The binder covers an acidic helical stretch and the neighbouring strand of the PTS sugar transporter subunit IIB from Bacillaceae. It is a 116-residue nanobody, numbered sequentially along its chain. Every statement about binding rests on a predicted interface: structures and outcomes are computed, not measured.

Target sequence: MRNILLVCAAGMSTSLLVQKMEKEAASMGHEGKIWAVSVDEINAHIDSADIVLVGPQIRYKLPKLKELGNEKGIPVEMINPSDYGMMNARNILEASFKILDGKGA

Starting nanobody: EVQLVESGGGQVETGGSLRLSCQASGSIDGIPVMAWFRQRPGKEREFVATIILSKGKITYGSSVKGRFTISRDNAKSTVYLQMNSLKPEDTAVYYCYAAKFGSASWGQGTQVTVSS

The two are predicted to dock like this:
Amino acid sequence: MRNILLVCAAGMSTSLLVQKMEKEAASMGHEGKIWAVSVDEINAHIDSADIVLVGPQIRYKLPKLKELGNEKGIPVEMINPSDYGMMNARNILEASFKILDGKGA
Amino acid sequence: EVQLVESGGGQVETGGSLRLSCQASGSIDGIPVMAWFRQRPGKEREFVATIILSKGKITYGSSVKGRFTISRDNAKSTVYLQMNSLKPEDTAVYYCYAAKFGSASWGQGTQVTVSS
């Protein structure tokens, strides 16, 4: 079971990406939850996640978010901006699983 | 959708204590997180405490660690925030927060005022 938490600047684009990722993950046989929160909500959620994916629009927050993840043993990675813009859910999921399989990318 | 009602706010002197309650109306089955946030005057909303309901894991914001305690009563669908050693800097509107995967609910807030 692999829980994927997206942290984004809020908005409709994030909800649609999560929907696409849920559909794609189901077709891939993935077990786990995919959801998104805004950056000010992350502290309430991060301990529920196996990996945190950061939206490119909040790249400036990435160093602090990686610091938080390191304290908790949870990988934090920015979503590839091209994949985010194209809503390429499969690429985003495959990159996430590669990190989780490697545990420390 | 879960509705959240906070109570227990009020005015208290520096060094005092208050206990906030957040009662969820509706089903909280499958809600992984309940939390407290606060908004101090002129500031952005900030994290106070969280409890991950499925695991019982509790985390605090650095400014309240050691002074505040989050707890729950599953039978009453209620989460509490015990606030001890209160300081004027703790003056804020305190919001209950509940989230399950894909959605979140906020309470309307309860005012806490700590006088010097």
């Amino acid at each position: 079971m692999r829980n994927i938490l997206l942290v984004c600047a809020a908005g409709m684009s994030t909800s649609l990406l999560v929907q696409k990722m849920e559909k794609e993950a189901a077709s891939m046989g993935h077990e786990g939850k995919i959801w998104a929160v805004s950056v000010d909500e992350i502290n309430a959620h991060i301990d529920s996640a196996d990996i945190v994916l950061v939206g490119p629009q909040i790249r400036y927050k990435l160093p602090k978010l990686k610091e938080l993840g390191n304290e908790k043993g949870i990988p934090v990675e920015m979503i590839n901006p091209s994949d985010y813009g194209m809503m390429n859910a499969r690429n985003i999921l495959e990159a996430s699983f590669k990190i989780l399989d490697g545990k420390g990318a | 959708e879960v509705q959240l009602v906070e109570s227990g706010g009020g005015q208290v002197e520096t060094g005092g204590s208050l206990r906030l309650s957040c009662q969820a109306s509706g089903s909280i089955d499958g809600i992984p997180v309940m939390a407290w946030f606060r908004q101090r005057p002129g500031k952005e909303r900030e994290f106070v405490a969280t409890i991950i309901l499925s695991k019982g894991k509790i985390t605090y914001g650095s400014s309240v660690k050691g002074r505040f305690t989050i707890s729950r009563d599953n039978a009453k669908s209620t989460v509490y925030l015990q606030m001890n050693s209160l300081k004027p800097e703790d003056t804020a509107v305190y919001y209950c927060y509940a989230a399950k995967f894909g959605s979140a609910s906020w309470g309307q807030g309860t005012q806490v005022t700590v006088s010097s």

At the start, the binder's Val33, Phe37, Phe47, Thr50 and Tyr97 surround the target's Ala44. Its CDR2 meets target Asp47, its framework Arg45 forms a salt bridge with target Asp40, and its CDR3 reaches the strand at target Trp35. This design is the current lead, and each set of mutations is made on the lead of the moment.

Thr50→Gln/Phe101→Tyr underperforms in silico. In CDR2, Thr50 rests on target Ala44 and hydrogen-bonds to its backbone, while Phe101 in CDR3 lies against target Lys33 and Trp35. The variant has no reliable pose. Glutamine may be too long for that close backbone contact, but the two mutations cannot be judged separately here.

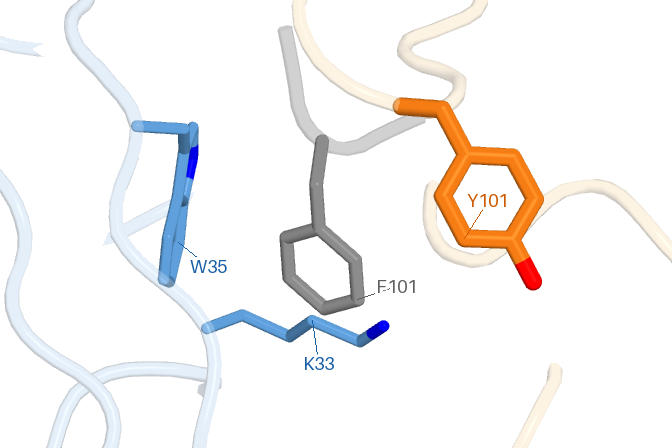
Phe101→Tyr, overlaid on the lead's pose beside target Lys33 and Trp35, with the old side chain gray, the new one orange and target residues blue. Throughout, dashed lines are the polar contacts of just the one model drawn; the description keeps to bonds found in a majority of the models.

With Tyr97→Phe, the modelled interface deteriorates. This CDR3 tyrosine lies against target Glu41, Ala44 and His45 and hydrogen-bonds to Glu41 and His45. Phenylalanine lacks only the hydroxyl, yet the binder no longer docks convincingly, which suggests that those hydrogen bonds matter.

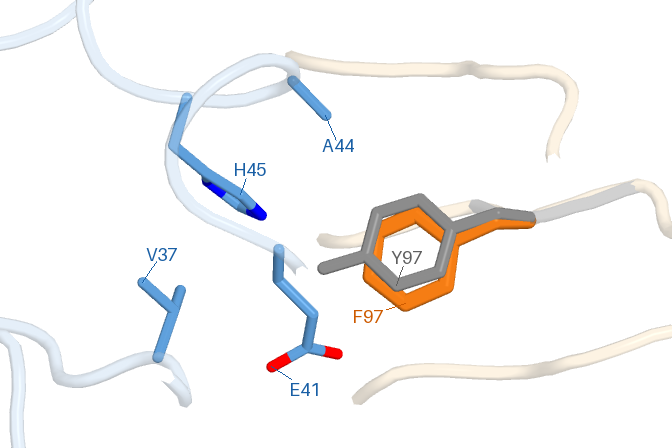
Tyr97→Phe, overlaid on the lead's pose near target Glu41, Ala44 and His45.

Thr50→Asn underperforms in silico and leaves the pose uncertain. Asparagine can still donate a hydrogen bond, but it probably cannot reproduce the way threonine's hydroxyl and methyl together fit target Ala44.

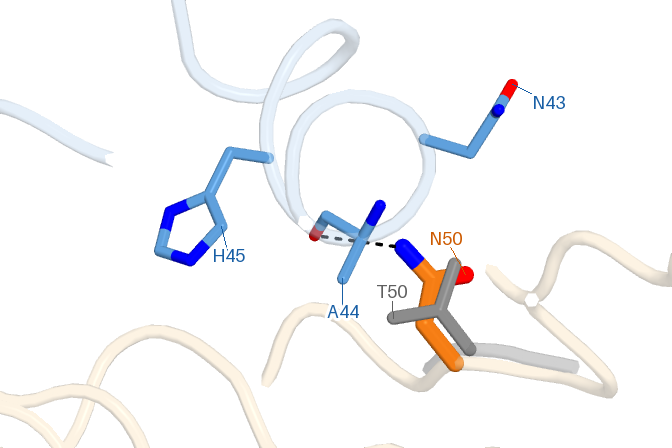
Thr50→Asn beside target Asn43, Ala44 and His45.

Combining Tyr97→Phe/Phe101→Tyr makes the modelled interface deteriorate, with no dependable placement. A hydroxyl added near target Lys33 and Trp35 does not make up for the one removed from Glu41 and His45.

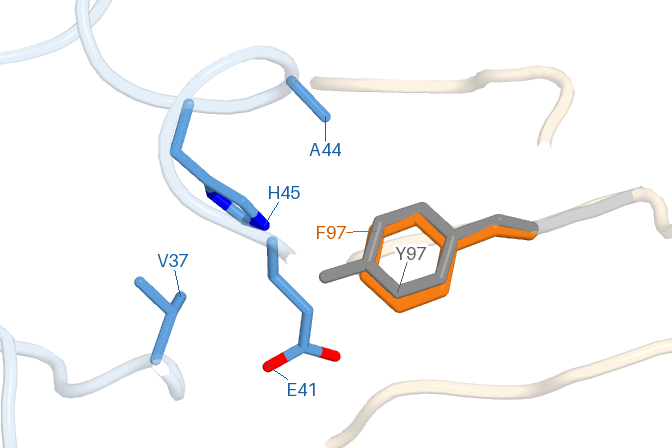
Tyr97→Phe, overlaid on the lead's pose by target Val37, Glu41, Ala44 and His45.

The Thr50→His/Tyr97→Leu design underperforms in silico. It changes both binder residues that hydrogen-bond around target Ala44 and His45: histidine is much bulkier than threonine, and leucine has neither ring nor hydroxyl. Either could account for the unresolved pose.

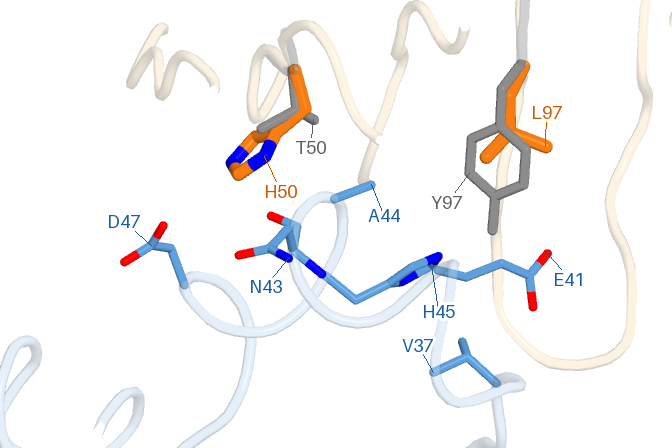
Thr50→His/Tyr97→Leu, overlaid on the lead's pose around target Glu41, Ala44, His45 and Asp47.

On Thr59→Leu, the modelled interface deteriorates. Thr59 in CDR2 hydrogen-bonds to target Asp47, and with leucine there the binder finds no clear position. A larger hydrophobic group is plausibly a poor neighbour for a carboxylate.

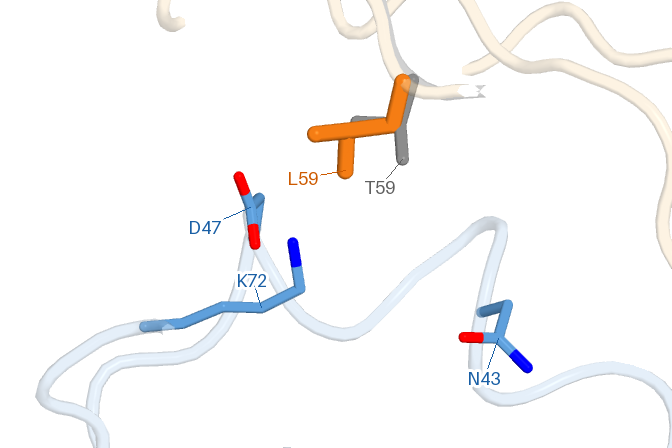
Thr59→Leu near target Asn43, Asp47 and Lys72.

Thr59→Val/Tyr97→Phe/Ala104→Gln underperforms in silico, without a trustworthy pose. It removes the hydroxyls that bond to target Asp47, Glu41 and His45, and lengthens a CDR3 residue that only grazes Glu41. Since Tyr97→Phe is unfavourable alone, little can be inferred about the other two.

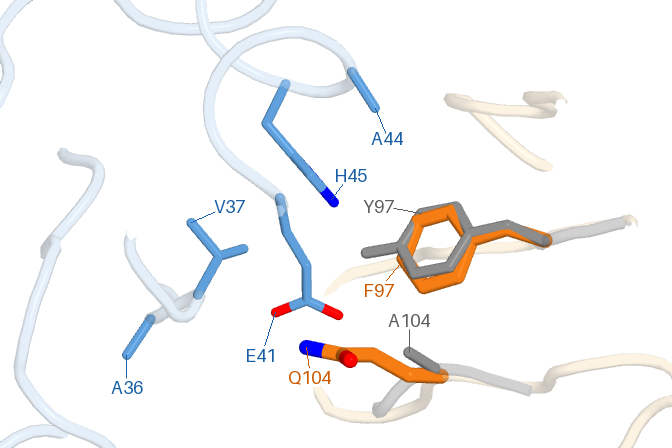
Tyr97→Phe and Ala104→Gln, overlaid on the lead's pose near target Ala36, Glu41 and His45.

Under Ala35→Leu/Tyr97→Trp/Ala104→Tyr, the modelled interface deteriorates. The binder's Ala35 in CDR1 just brushes target Ala44, and Ala104 does the same with Glu41. Enlarging both while replacing Tyr97 with a bigger ring may crowd the helix, though the pose is too uncertain to show this.

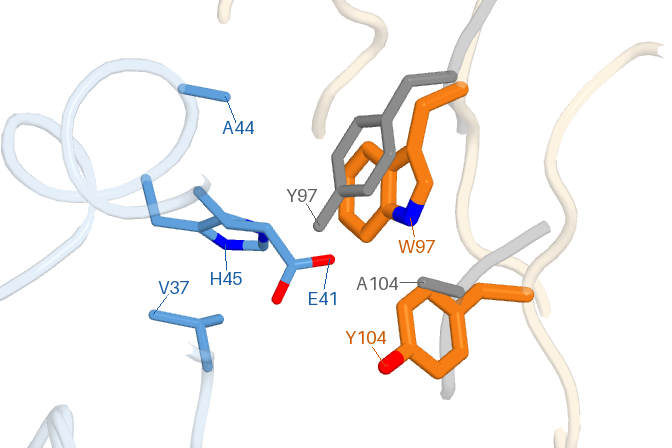
Tyr97→Trp and Ala104→Tyr, overlaid on the lead's pose by target Glu41, Ala44 and His45.

Thr59→Ala outperforms the starting design in silico and becomes the current lead. Alanine gives up the hydrogen bond to target Asp47 and makes only slight contact, and the binder's Lys57 also loses its salt bridge to Asp47. These losses do not explain the gain. Set beside the leucine result, they suggest that small size matters more at position 59 than a hydrogen bond.

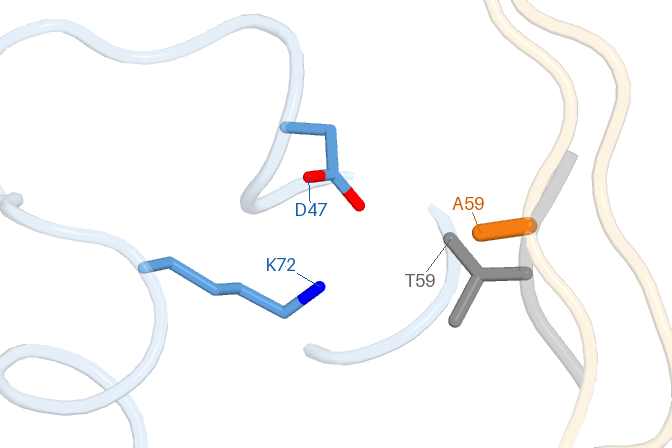
Thr59→Ala near target Asp47 and Lys72.

Pro32→Leu underperforms the current lead by a wide margin in silico, and its docking is unreliable. Pro32 has no lasting contact with the target, so contacts offer no explanation. Its rigid ring may shape CDR1 and position the neighbouring Val33.

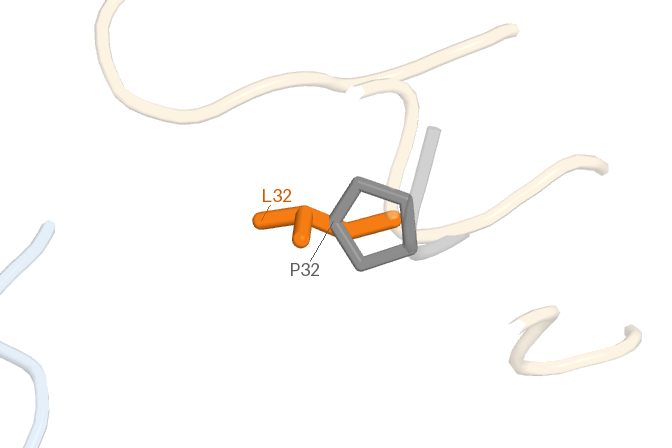
Pro32→Leu, overlaid on the lead's pose, with no target residue near enough to draw.

With Val33→Ser/Lys55→Asn/Ala59→His, the modelled interface deteriorates sharply. In the lead, the binder's Val33 sits on target Ala44 and His45, Lys55 leans on Ser48, and Ala59 skims Asp47. The variant trades away a hydrophobic contact, removes a positive charge and puts bulk back at position 59. No pose stands out, and no single mutation can be blamed.

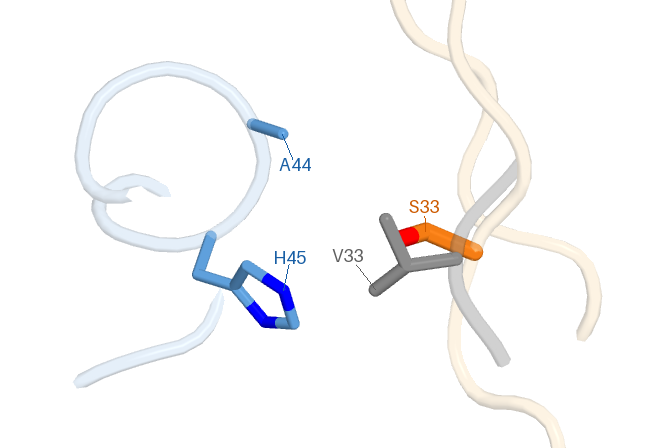
Val33→Ser, overlaid on the lead's pose beside target Ala44 and His45.

Ile52→Val/Ala104→Ile falls far behind, underperforming in silico with no settled pose. Ile52 in CDR2 lies against target Asp47 and Ser48, and valine may be too short to fill that space. Isoleucine at 104 would also put hydrophobic bulk beside the charged target Glu41.

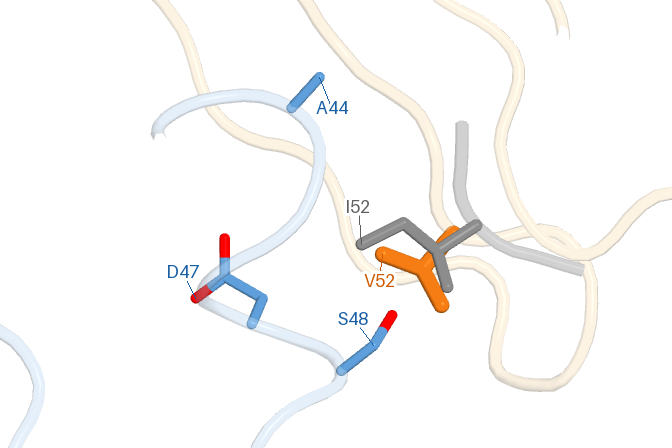
Ile52→Val near target Ala44, Asp47 and Ser48.

For Lys55→Thr alone, the modelled interface deteriorates greatly and the placement becomes doubtful. Lys55 rests on target Ser48, between the acidic Asp47 and Asp50 in sequence. Its reach and positive charge probably both suit this patch, and threonine has neither.

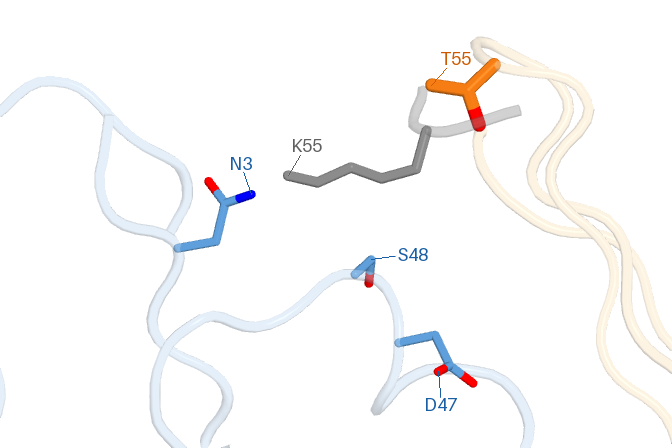
Lys55→Thr, overlaid on the lead's pose near target Asn3, Asp47 and Ser48.

Ala35→Leu/Lys57→Pro/Phe101→Tyr heavily underperforms in silico. Binder residues 35 and 57 make only glancing contact with target Ala44 and Asp47, respectively, while Phe101 lies on Lys33 and Trp35. Leucine might crowd the helix, or proline might distort CDR2, but there is no credible pose to decide between them.

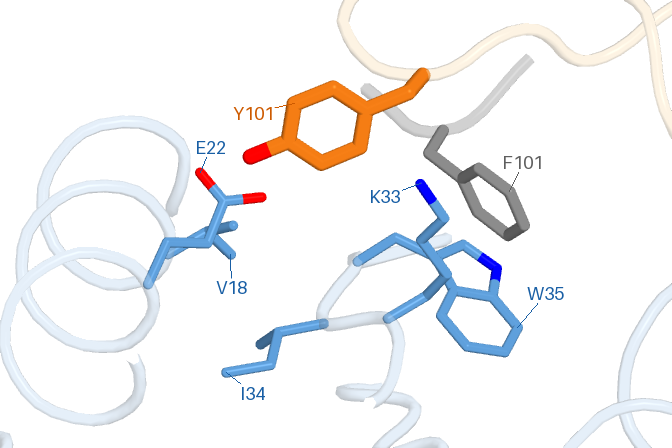
Phe101→Tyr, overlaid on the lead's pose near target Lys33, Ile34 and Trp35.

With Gly56→Ser/Phe101→Tyr/Ala104→Lys, the modelled interface improves greatly, and all three pass into the current lead. Where alanine hardly reached target Glu41, Lys104 lies along it and forms a salt bridge. Tyr101 keeps phenylalanine's contacts with target Lys33 and Trp35, and CDR2 position 56 still has no stable contact. The new charge pair is the likeliest cause, although no design isolates it. Tyr101 is evidently tolerated here, which casts suspicion on its partners in the earlier combinations.

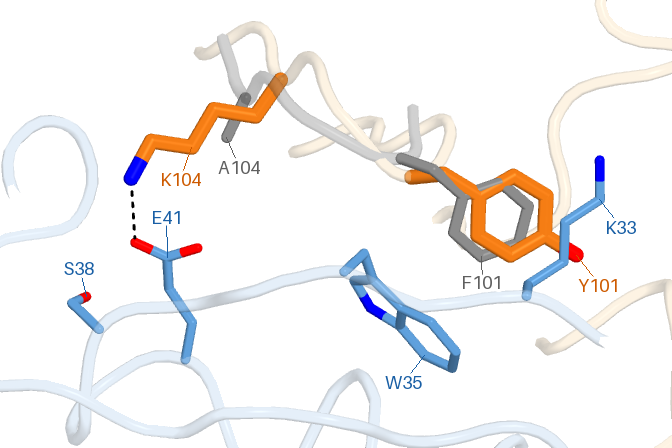
Phe101→Tyr and Ala104→Lys with target Lys33, Trp35, Ser38 and Glu41.

Ser54→Asp/Gly102→Asn outperforms that design in silico and takes over as the current lead. Gly102 in CDR3 had no consistent contact, whereas Asn102 rests on target Trp35 and hydrogen-bonds to the backbone of Ala36. Position 54 in CDR2 merely exchanges a light touch on target Ser48 for one on Asn3. The added contact with the strand probably explains more of the gain, but the mutations are only tested together.

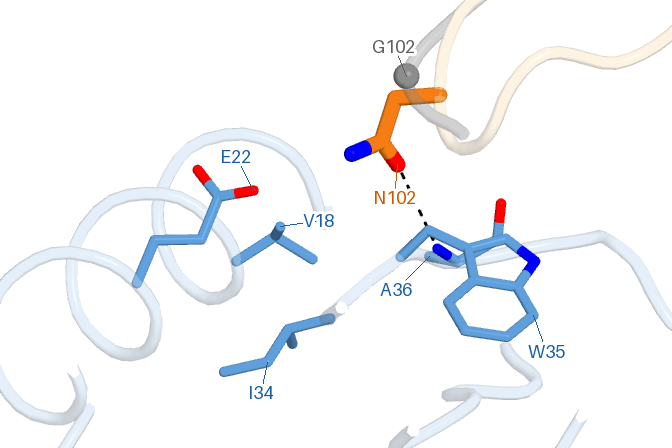
Gly102→Asn near target Ile34, Trp35 and Ala36.

Lys55→Asn/Lys104→His makes the modelled interface deteriorate steeply. In the current lead, Lys55 touches target Ser48 and forms a salt bridge with Asp50, while Lys104 pairs with Glu41 and hydrogen-bonds to the Ala36 backbone. Instead, Asn55 bonds to the backbone of target Asp47, and His104 hydrogen-bonds to Glu41. The salt bridge from binder Arg45 to target Asp40 also disappears. Hydrogen bonds seem to be poor substitutes for charge pairs on this acidic surface.

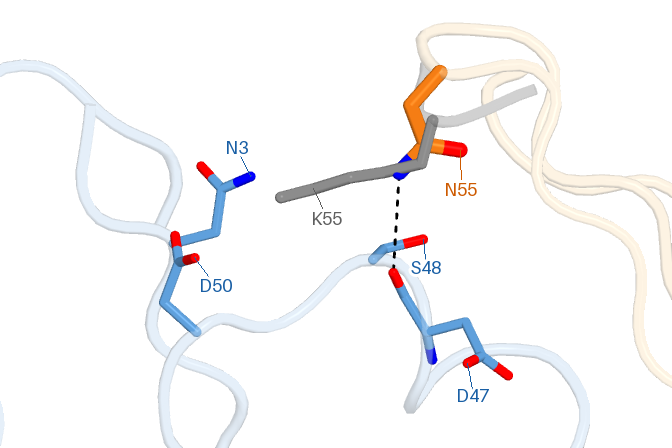
Lys55→Asn near target Asn3, Asp47, Ser48 and Asp50.

The best design overall carries Ser54→Asp/Gly56→Ser/Thr59→Ala/Phe101→Tyr/Gly102→Asn/Ala104→Lys. It far outperforms the start in silico, and its interface is predicted with confidence.

Final nanobody: EVQLVESGGGQVETGGSLRLSCQASGSIDGIPVMAWFRQRPGKEREFVATIILDKSKIAYGSSVKGRFTISRDNAKSTVYLQMNSLKPEDTAVYYCYAAKYNSKSWGQGTQVTVSS

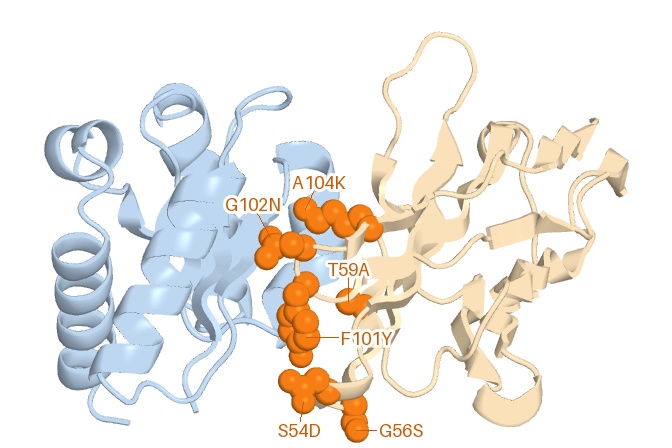
The whole final complex, with the target pale blue, the binder pale orange and side chains that differ from the start as orange spheres.

The predictions favor a close fit around the target's Ala44, supplied by the binder's Val33, Phe37, Phe47, Thr50 and Tyr97. Position 50 does best as threonine, and position 97 as tyrosine, with its hydroxyl available to target Glu41 and His45. Around this centre, they favor long, positive side chains facing the target's acids: Arg45 to Asp40, Lys55 to Asp50 and Lys104 to Glu41. On the strand, an aromatic ring at binder position 101 covers target Lys33 and Trp35, and Asn102 bonds to the Ala36 backbone. Near target Asp47, the preferred arrangement keeps Ile52 and places a small residue at 59. The changes to avoid are replacing Pro32, Thr50 or Tyr97, adding bulk at 59, and trading the lysines at 55 and 104 for shorter, neutral side chains.